Side-chain edits in a minibinder against a Bacillales Activator of Hsp90 ATPase 1 family protein

The target was an Activator of Hsp90 ATPase 1 family protein from Bacillales, possibly a single domain of it.

Target sequence: MLAILEKSPDGYVVRFDRSFGHSAEALWSMLTENDKLSRWFSELEVGELREGGFIRFNMPDGSFEKLDILDLHPPSILEYTWGEDRVRFELYPEPEGCRLVLIEKLQAITAHTPKDLAGWHVCLEVVRLLLDGEEMPSRKEEWELWYEKYTRHVDAFLAEEGGQGN

Starting binder, 84 residues: MDVEKFLFSLDSEELEKLVEAAIEEHGSEDAREYLKLAKIYLNQMPPQPRSSPAVKALMKLAEIFKEEGIDAEEILKEVKEAEQ

Structure prediction before any mutation:
Amino acid sequence: MLAILEKSPDGYVVRFDRSFGHSAEALWSMLTENDKLSRWFSELEVGELREGGFIRFNMPDGSFEKLDILDLHPPSILEYTWGEDRVRFELYPEPEGCRLVLIEKLQAITAHTPKDLAGWHVCLEVVRLLLDGEEMPSRKEEWELWYEKYTRHVDAFLAEEGGQGN
Amino acid sequence: MDVEKFLFSLDSEELEKLVEAAIEEHGSEDAREYLKLAKIYLNQMPPQPRSSPAVKALMKLAEIFKEEGIDAEEILKEVKEAEQ
Repeated sequence: MLAILEKSPDGYVVRFDRSFGHSAEALWSMLTENDKLSRWFSELEVGELREGGFIRFNMPDGSFEKLDILDLHPPSILEYTWGEDRVRFELYPEPEGCRLVLIEKLQAITAHTPKDLAGWHVCLEVVRLLLDGEEMPSRKEEWELWYEKYTRHVDAFLAEEGGQGN
Repeated sequence: MDVEKFLFSLDSEELEKLVEAAIEEHGSEDAREYLKLAKIYLNQMPPQPRSSPAVKALMKLAEIFKEEGIDAEEILKEVKEAEQ
């Protein structure tokens, strides 16, 4: 299911909504513990897990971009900067698992946006597979499939925005 | 096609061929500065911030092509045809 895009006063909001057959605590560990985080998002490394702390986005050249932790309420809320944008995870316990809502708050949509959204889409599927004790056979092939879908999805959203006066 | 959207649709090998041809044909030496990071970006598929140097490098290449009036689609088409 594709993420939902909405216009907001300050930009755009993208919402991914996933139901997992695993506890909020299991998902929280996947988001915040470095040995688990690295299995689905190798560039990310938690430096200080606290409100006002940070996560590193590591680059191939050994440099990093610092992502400031803006909101933290274990095991349910984690929000950090994503450059000029923001990424927020909300975990809602359910009787047989947990609902994860990923919210990306974008100041702008660019040619990068479909790649970024496809990336998050595939990352969430990788998390599900890892928790199930499985592996995604080819992340690159899966991402390429979703990149095509998100390109069309973003294009359609922008076309409707241009035609609507909300 | 918009040049930014076109460049973002390429793979890293295509981008390299395009940029090298553009330098040869138009003297766009400034583009050379950004090629390495832009190739890194095109080889990655995970999410990353719009502020990352790799994303900025590809955006900058698109700006150079636009400002210099370079027809990126035509150049790449010619390069691929010459390789056949």

All structures, and all gains, losses and neutral effects described here, were computed rather than measured.

The first mutant changed the binder's K to A at position 5 and F to Y at position 8, and its predicted grip on the target was looser than before. Both positions lay in the first helix. A5 could not replace the salt bridge from K5 to target D155. Y8 still packed against target A111, H112 and K115 but lacked the hydrogen bonds, involving backbone atoms, that had linked F8 to K115 and Y147. The starting binder remained the working design.

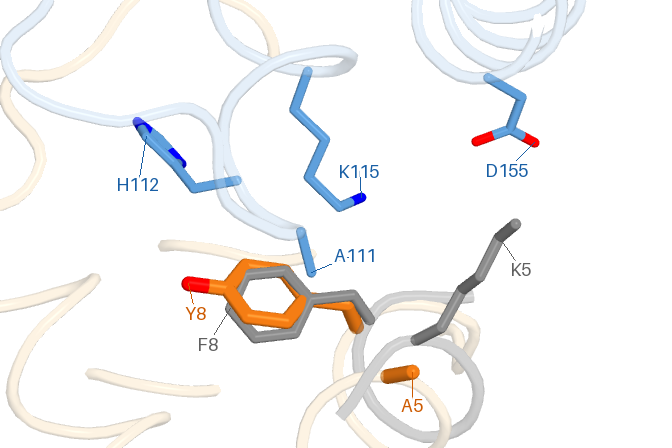
F to Y at position 8 and K to A at position 5 near target A111, H112, K115 and D155, with old side chains gray, new ones orange and target residues blue. In every panel, a dashed line is a polar contact in that particular model; the text follows the consensus of the predictions, so the two can differ.

When E to L at position 4 and M to F at position 45 were introduced, the modelled complex was weaker. L4 lost the contact with target A111, and binder M59 left target T110. F45, in the loop between the third and fourth helices, preserved methionine's contacts with target R139, K140 and W143. This pointed tentatively to position 4 as the cause, and the pair was dropped.

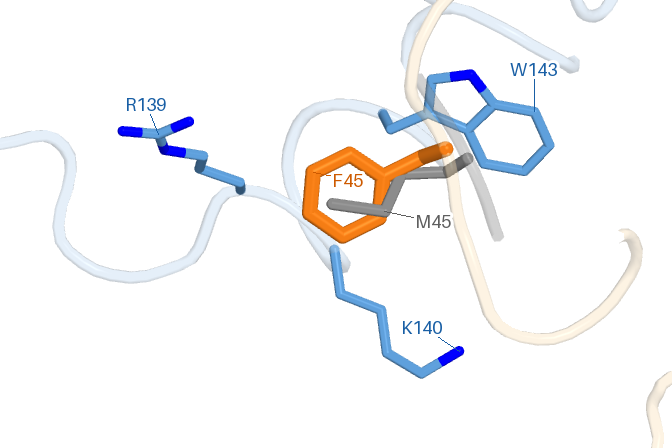
M to F at position 45, with target R139, K140 and W143.

For R to F at position 50 with S to H at position 51, the predicted outcome was a large loss of affinity. In the same loop, R50 had formed salt bridges with target E84 and D85, and S51 a hydrogen bond with target E65. F50 instead lay against target T110 and H112, and H51 against E84. Trading polar pairings for ring packing apparently suited this acidic patch poorly, and neither edit was kept.

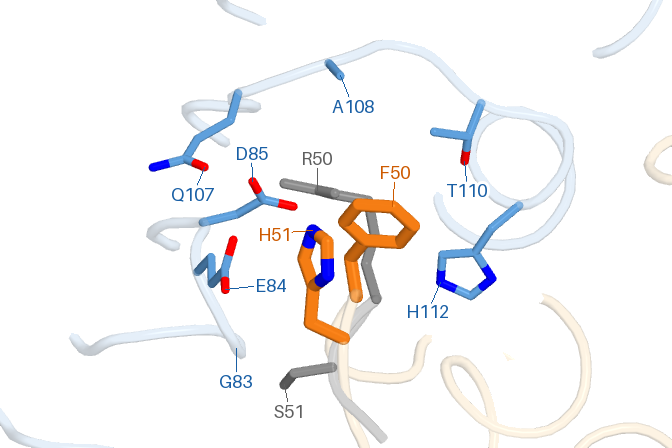
R to F at position 50 and S to H at position 51, with target residues including E84, D85, T110 and H112.

With K to M at position 5 and Y to F at position 41, the predicted grip was much looser. M5 rested on target A111 but had no charge to pair with D155. F41, in the binder's third helix, still packed against target H112 and K115 but, lacking the hydroxyl, lost the hydrogen bond to H112. Either missing polar link could have been responsible, and the mutant was discarded.

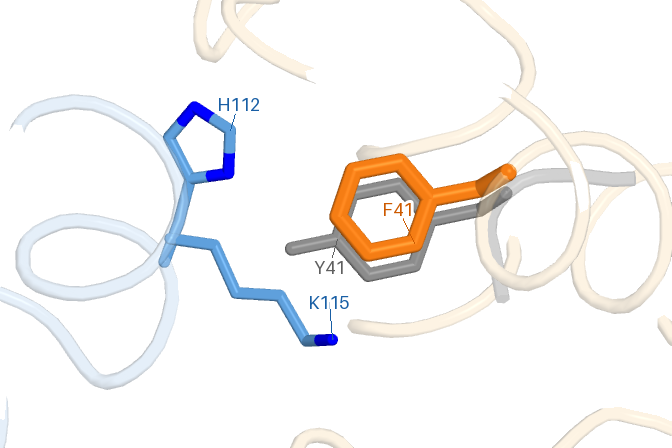
Y to F at position 41, with target H112 and K115.

When I to F at position 40, Y to N at position 41 and P to L at position 49 were introduced, the modelled complex was far weaker. Previously I40 had touched target P60, Y41 had engaged H112 and K115, and P49 had nestled against F57, E65 and W82. The mutant could not be placed reliably on the target, so no new contacts were available to explain the result. It was set aside.

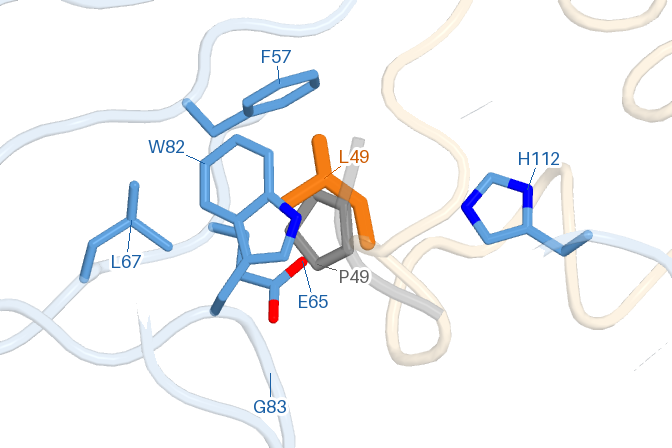
P to L at position 49, laid onto the earlier design's pose, with target residues including F57, E65 and W82.

For R to Y at position 50, S to T at position 52 and V to S at position 55, the prediction was a large loss of affinity. Y50 packed on target T110 and H112 without the salt bridges. T52, like serine, only grazed target M59 and E65, while the small, polar S55 lost valine's contact with H112. Binder F8 also lost its bond to target Y147. The working design was unchanged.

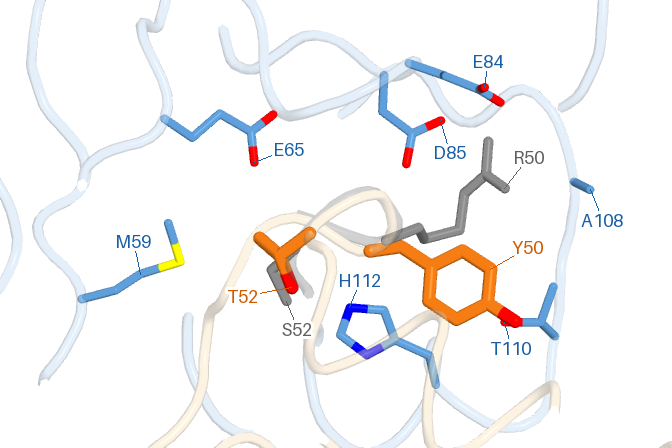
R to Y at position 50 and S to T at position 52, with target residues including M59, E65, E84, D85 and H112.

The mutant with E to D at position 4, Q to S at position 44 and P to F at position 46 had a tighter predicted grip. D4 and S44 made only glancing contacts. Whereas P46 had merely brushed the target, F46 packed against its F41, E43 and R139, and binder P47 gained contact with target W82. The larger nonpolar surface at position 46 was the likeliest source of the gain, although it was not tested alone. This mutant became the working design.

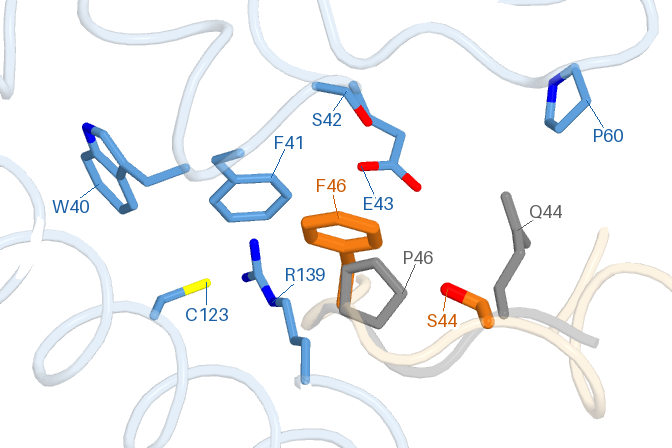
P to F at position 46 and Q to S at position 44, with target residues including F41, E43, P60 and R139.

When M to F at position 45 and S to T at position 52 were introduced, the modelled complex was tighter. F45 packed against target K140 and W143, though without methionine's R139 contact or the backbone hydrogen bond to W143. T52, with its added methyl group, reached target F57. Contacts from binder F8 to K115 and from R50 to H112 were also restored. Both edits were carried forward. Each had appeared in an earlier unfavorable mutant, suggesting that the accompanying edits or the surrounding sequence mattered.

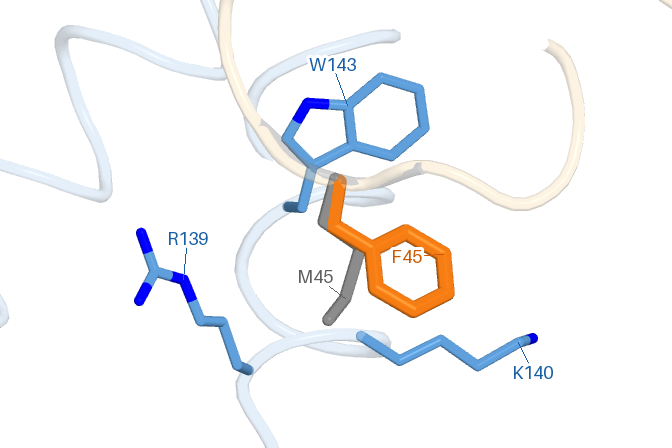
M to F at position 45, with target R139, K140 and W143.

For K to N at position 5 with F to Y at position 8, the predicted outcome was a loss of affinity. Neutral N5 lost the salt bridge to target D155. Y8 kept its packing on target A111 and H112 but lost the links to K115 and Y147. The pattern resembled that of the first mutant, again without separating the two positions, and the edits were not kept.

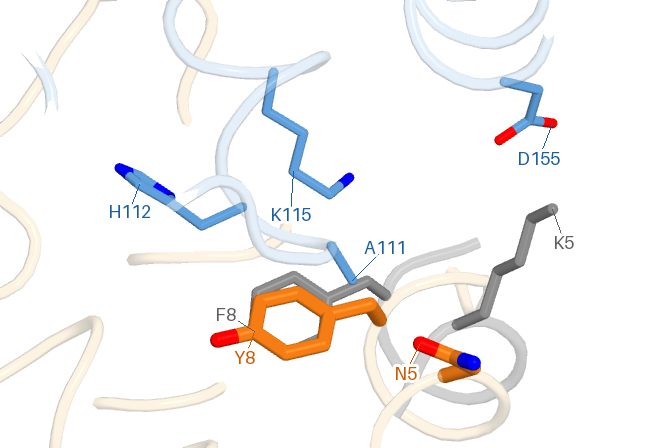
F to Y at position 8 and K to N at position 5, with target A111, H112, K115 and D155.

With S to M at position 44, F to S at position 46 and R to A at position 50, the predicted grip was much looser. M44 reached target F57, but S46 gave up the packing on F41, E43 and R139, and A50 lost the salt bridges and scarcely reached H112. The shortened side chains probably removed more than methionine supplied, and the mutant was dropped.

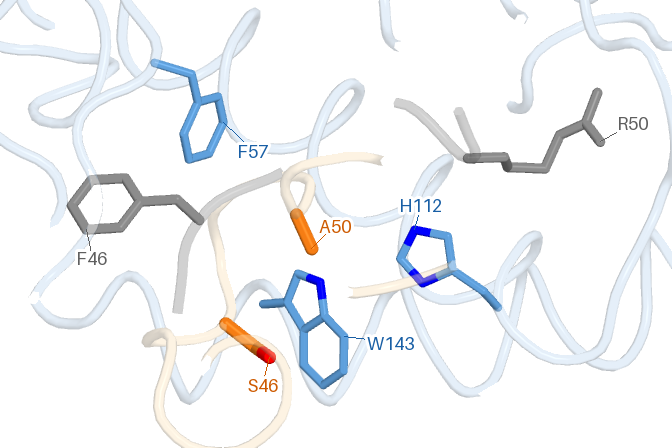
F to S at position 46 and R to A at position 50, with the old binder laid onto the new pose beside target F57, H112 and W143.

When F to N at position 45 and F to P at position 46 were introduced, the modelled complex was weaker. N45 no longer held target K140 or W143, and P46 only skimmed target G119. The result was consistent with a need for nonpolar bulk in this part of the loop, and both phenylalanines stayed.

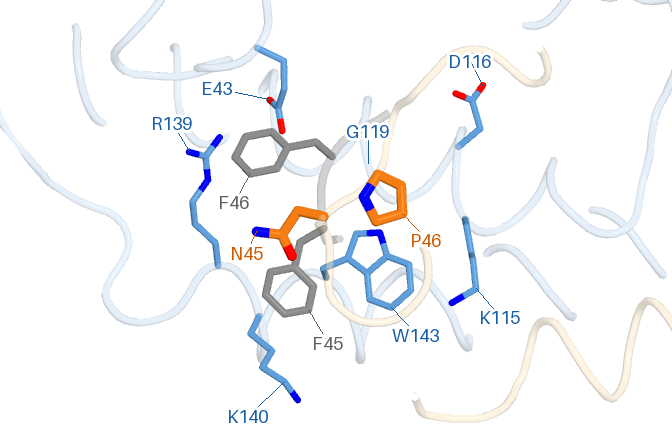
F to P at position 46 and F to N at position 45, with target residues including G119, R139, K140 and W143.

For F to Y at position 46, P to V at position 47 and R to L at position 50, the prediction was a large loss of affinity. The binder shifted on the target. Y46 moved to target K115 and W143, while binder F45 lost hold of K140 and W143. V47 kept proline's contacts with target F41, W82, G119 and W120 but not C123, and L50 retained only H112. The added hydroxyl or the loss of proline's rigidity may have rearranged the loop. None of the edits was kept.

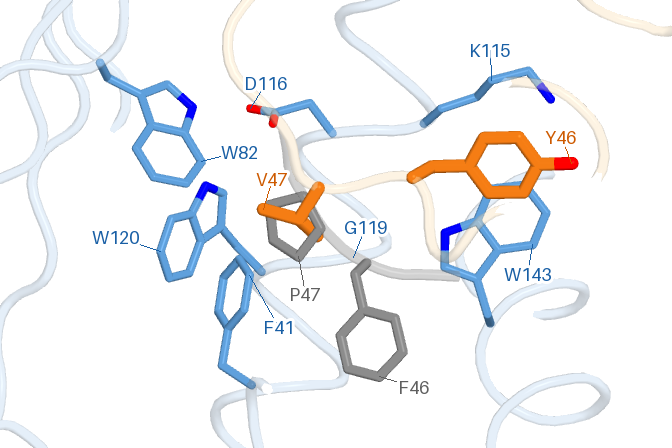
P to V at position 47 and F to Y at position 46, with target residues including F41, W82, K115, W120 and W143.

With F to H at position 8 and P to I at position 49, the predicted grip was about as tight as before. H8 lost contact with target H112 but kept A111 and the hydrogen bonds to K115 and Y147. I49 lost target E65 but still met the rings of F57 and W82. Binder Q48 exchanged its contacts with F57 and D116 for hydrogen bonds to E43 and W82. Gains and losses apparently balanced, and the working design stood.

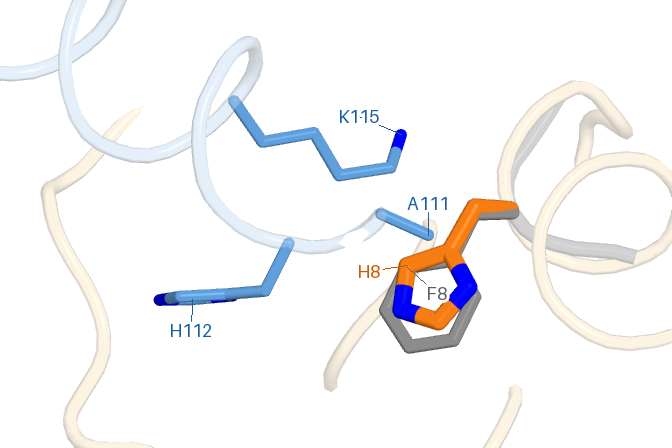
F to H at position 8, with target A111, H112 and K115.

When F to I at position 46 and R to L at position 50 were introduced, the modelled complex was essentially no different in strength. I46 packed on target F41 and E43 and reached F57 in place of R139. L50 kept H112 but lost both salt bridges. These were therefore dispensable in this combination, either because isoleucine compensated or because leucine's packing sufficed. The pair was not adopted.

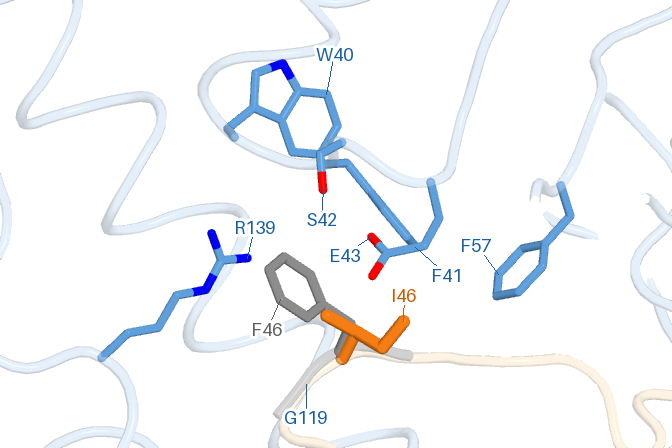
F to I at position 46, with target residues including F41, E43, F57 and R139.

For L to F at position 42 with Q to I at position 48, the predicted outcome was a large loss of affinity. F42, like leucine, hardly touched target K115. I48 kept the backbone hydrogen bonds to target H112 and D116 but lost F57, and binder F8 lost its bond to K115. These modest changes did not readily explain so large an effect, and the mutant was discarded.

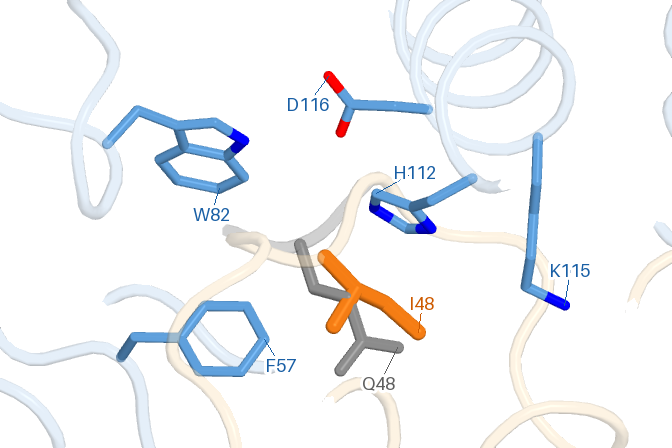
Q to I at position 48, with target F57, W82, H112, K115 and D116.

The best design overall was the eighth mutant, which carried D4, S44, F45, F46 and T52. It had a confidently modelled interface and was predicted to bind more tightly than the starting binder.

Final sequence: MDVDKFLFSLDSEELEKLVEAAIEEHGSEDAREYLKLAKIYLNSFFPQPRSTPAVKALMKLAEIFKEEGIDAEEILKEVKEAEQ

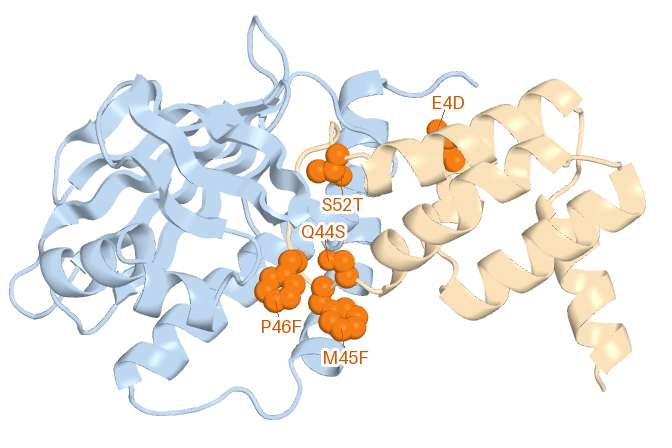
The final complex, with the target pale blue, the binder pale orange and side chains that differ from the start as orange spheres.

Although edits were always tested in groups, the predictions favored a largely nonpolar binder loop supported by polar anchors. They favored phenylalanine at position 45 against target K140 and W143, phenylalanine or isoleucine at 46 against target F41 and E43, and proline at 47 against target W82 and W120. Proline or isoleucine at 49 and threonine at 52 covered target F57. The favored anchors were binder K5 with target D155, Y41 and Q48 with H112, S51 with E65, and R50 with E84 and D85, although leucine at 50 was tolerated alongside I46. Phenylalanine or histidine at 8 suited target A111 and K115. Changes to avoid, by these predictions, included neutral residues at 5, tyrosine at 8, replacement of Y41 or Q48, small or polar residues at 45 and 46, and aromatic residues or alanine at 50.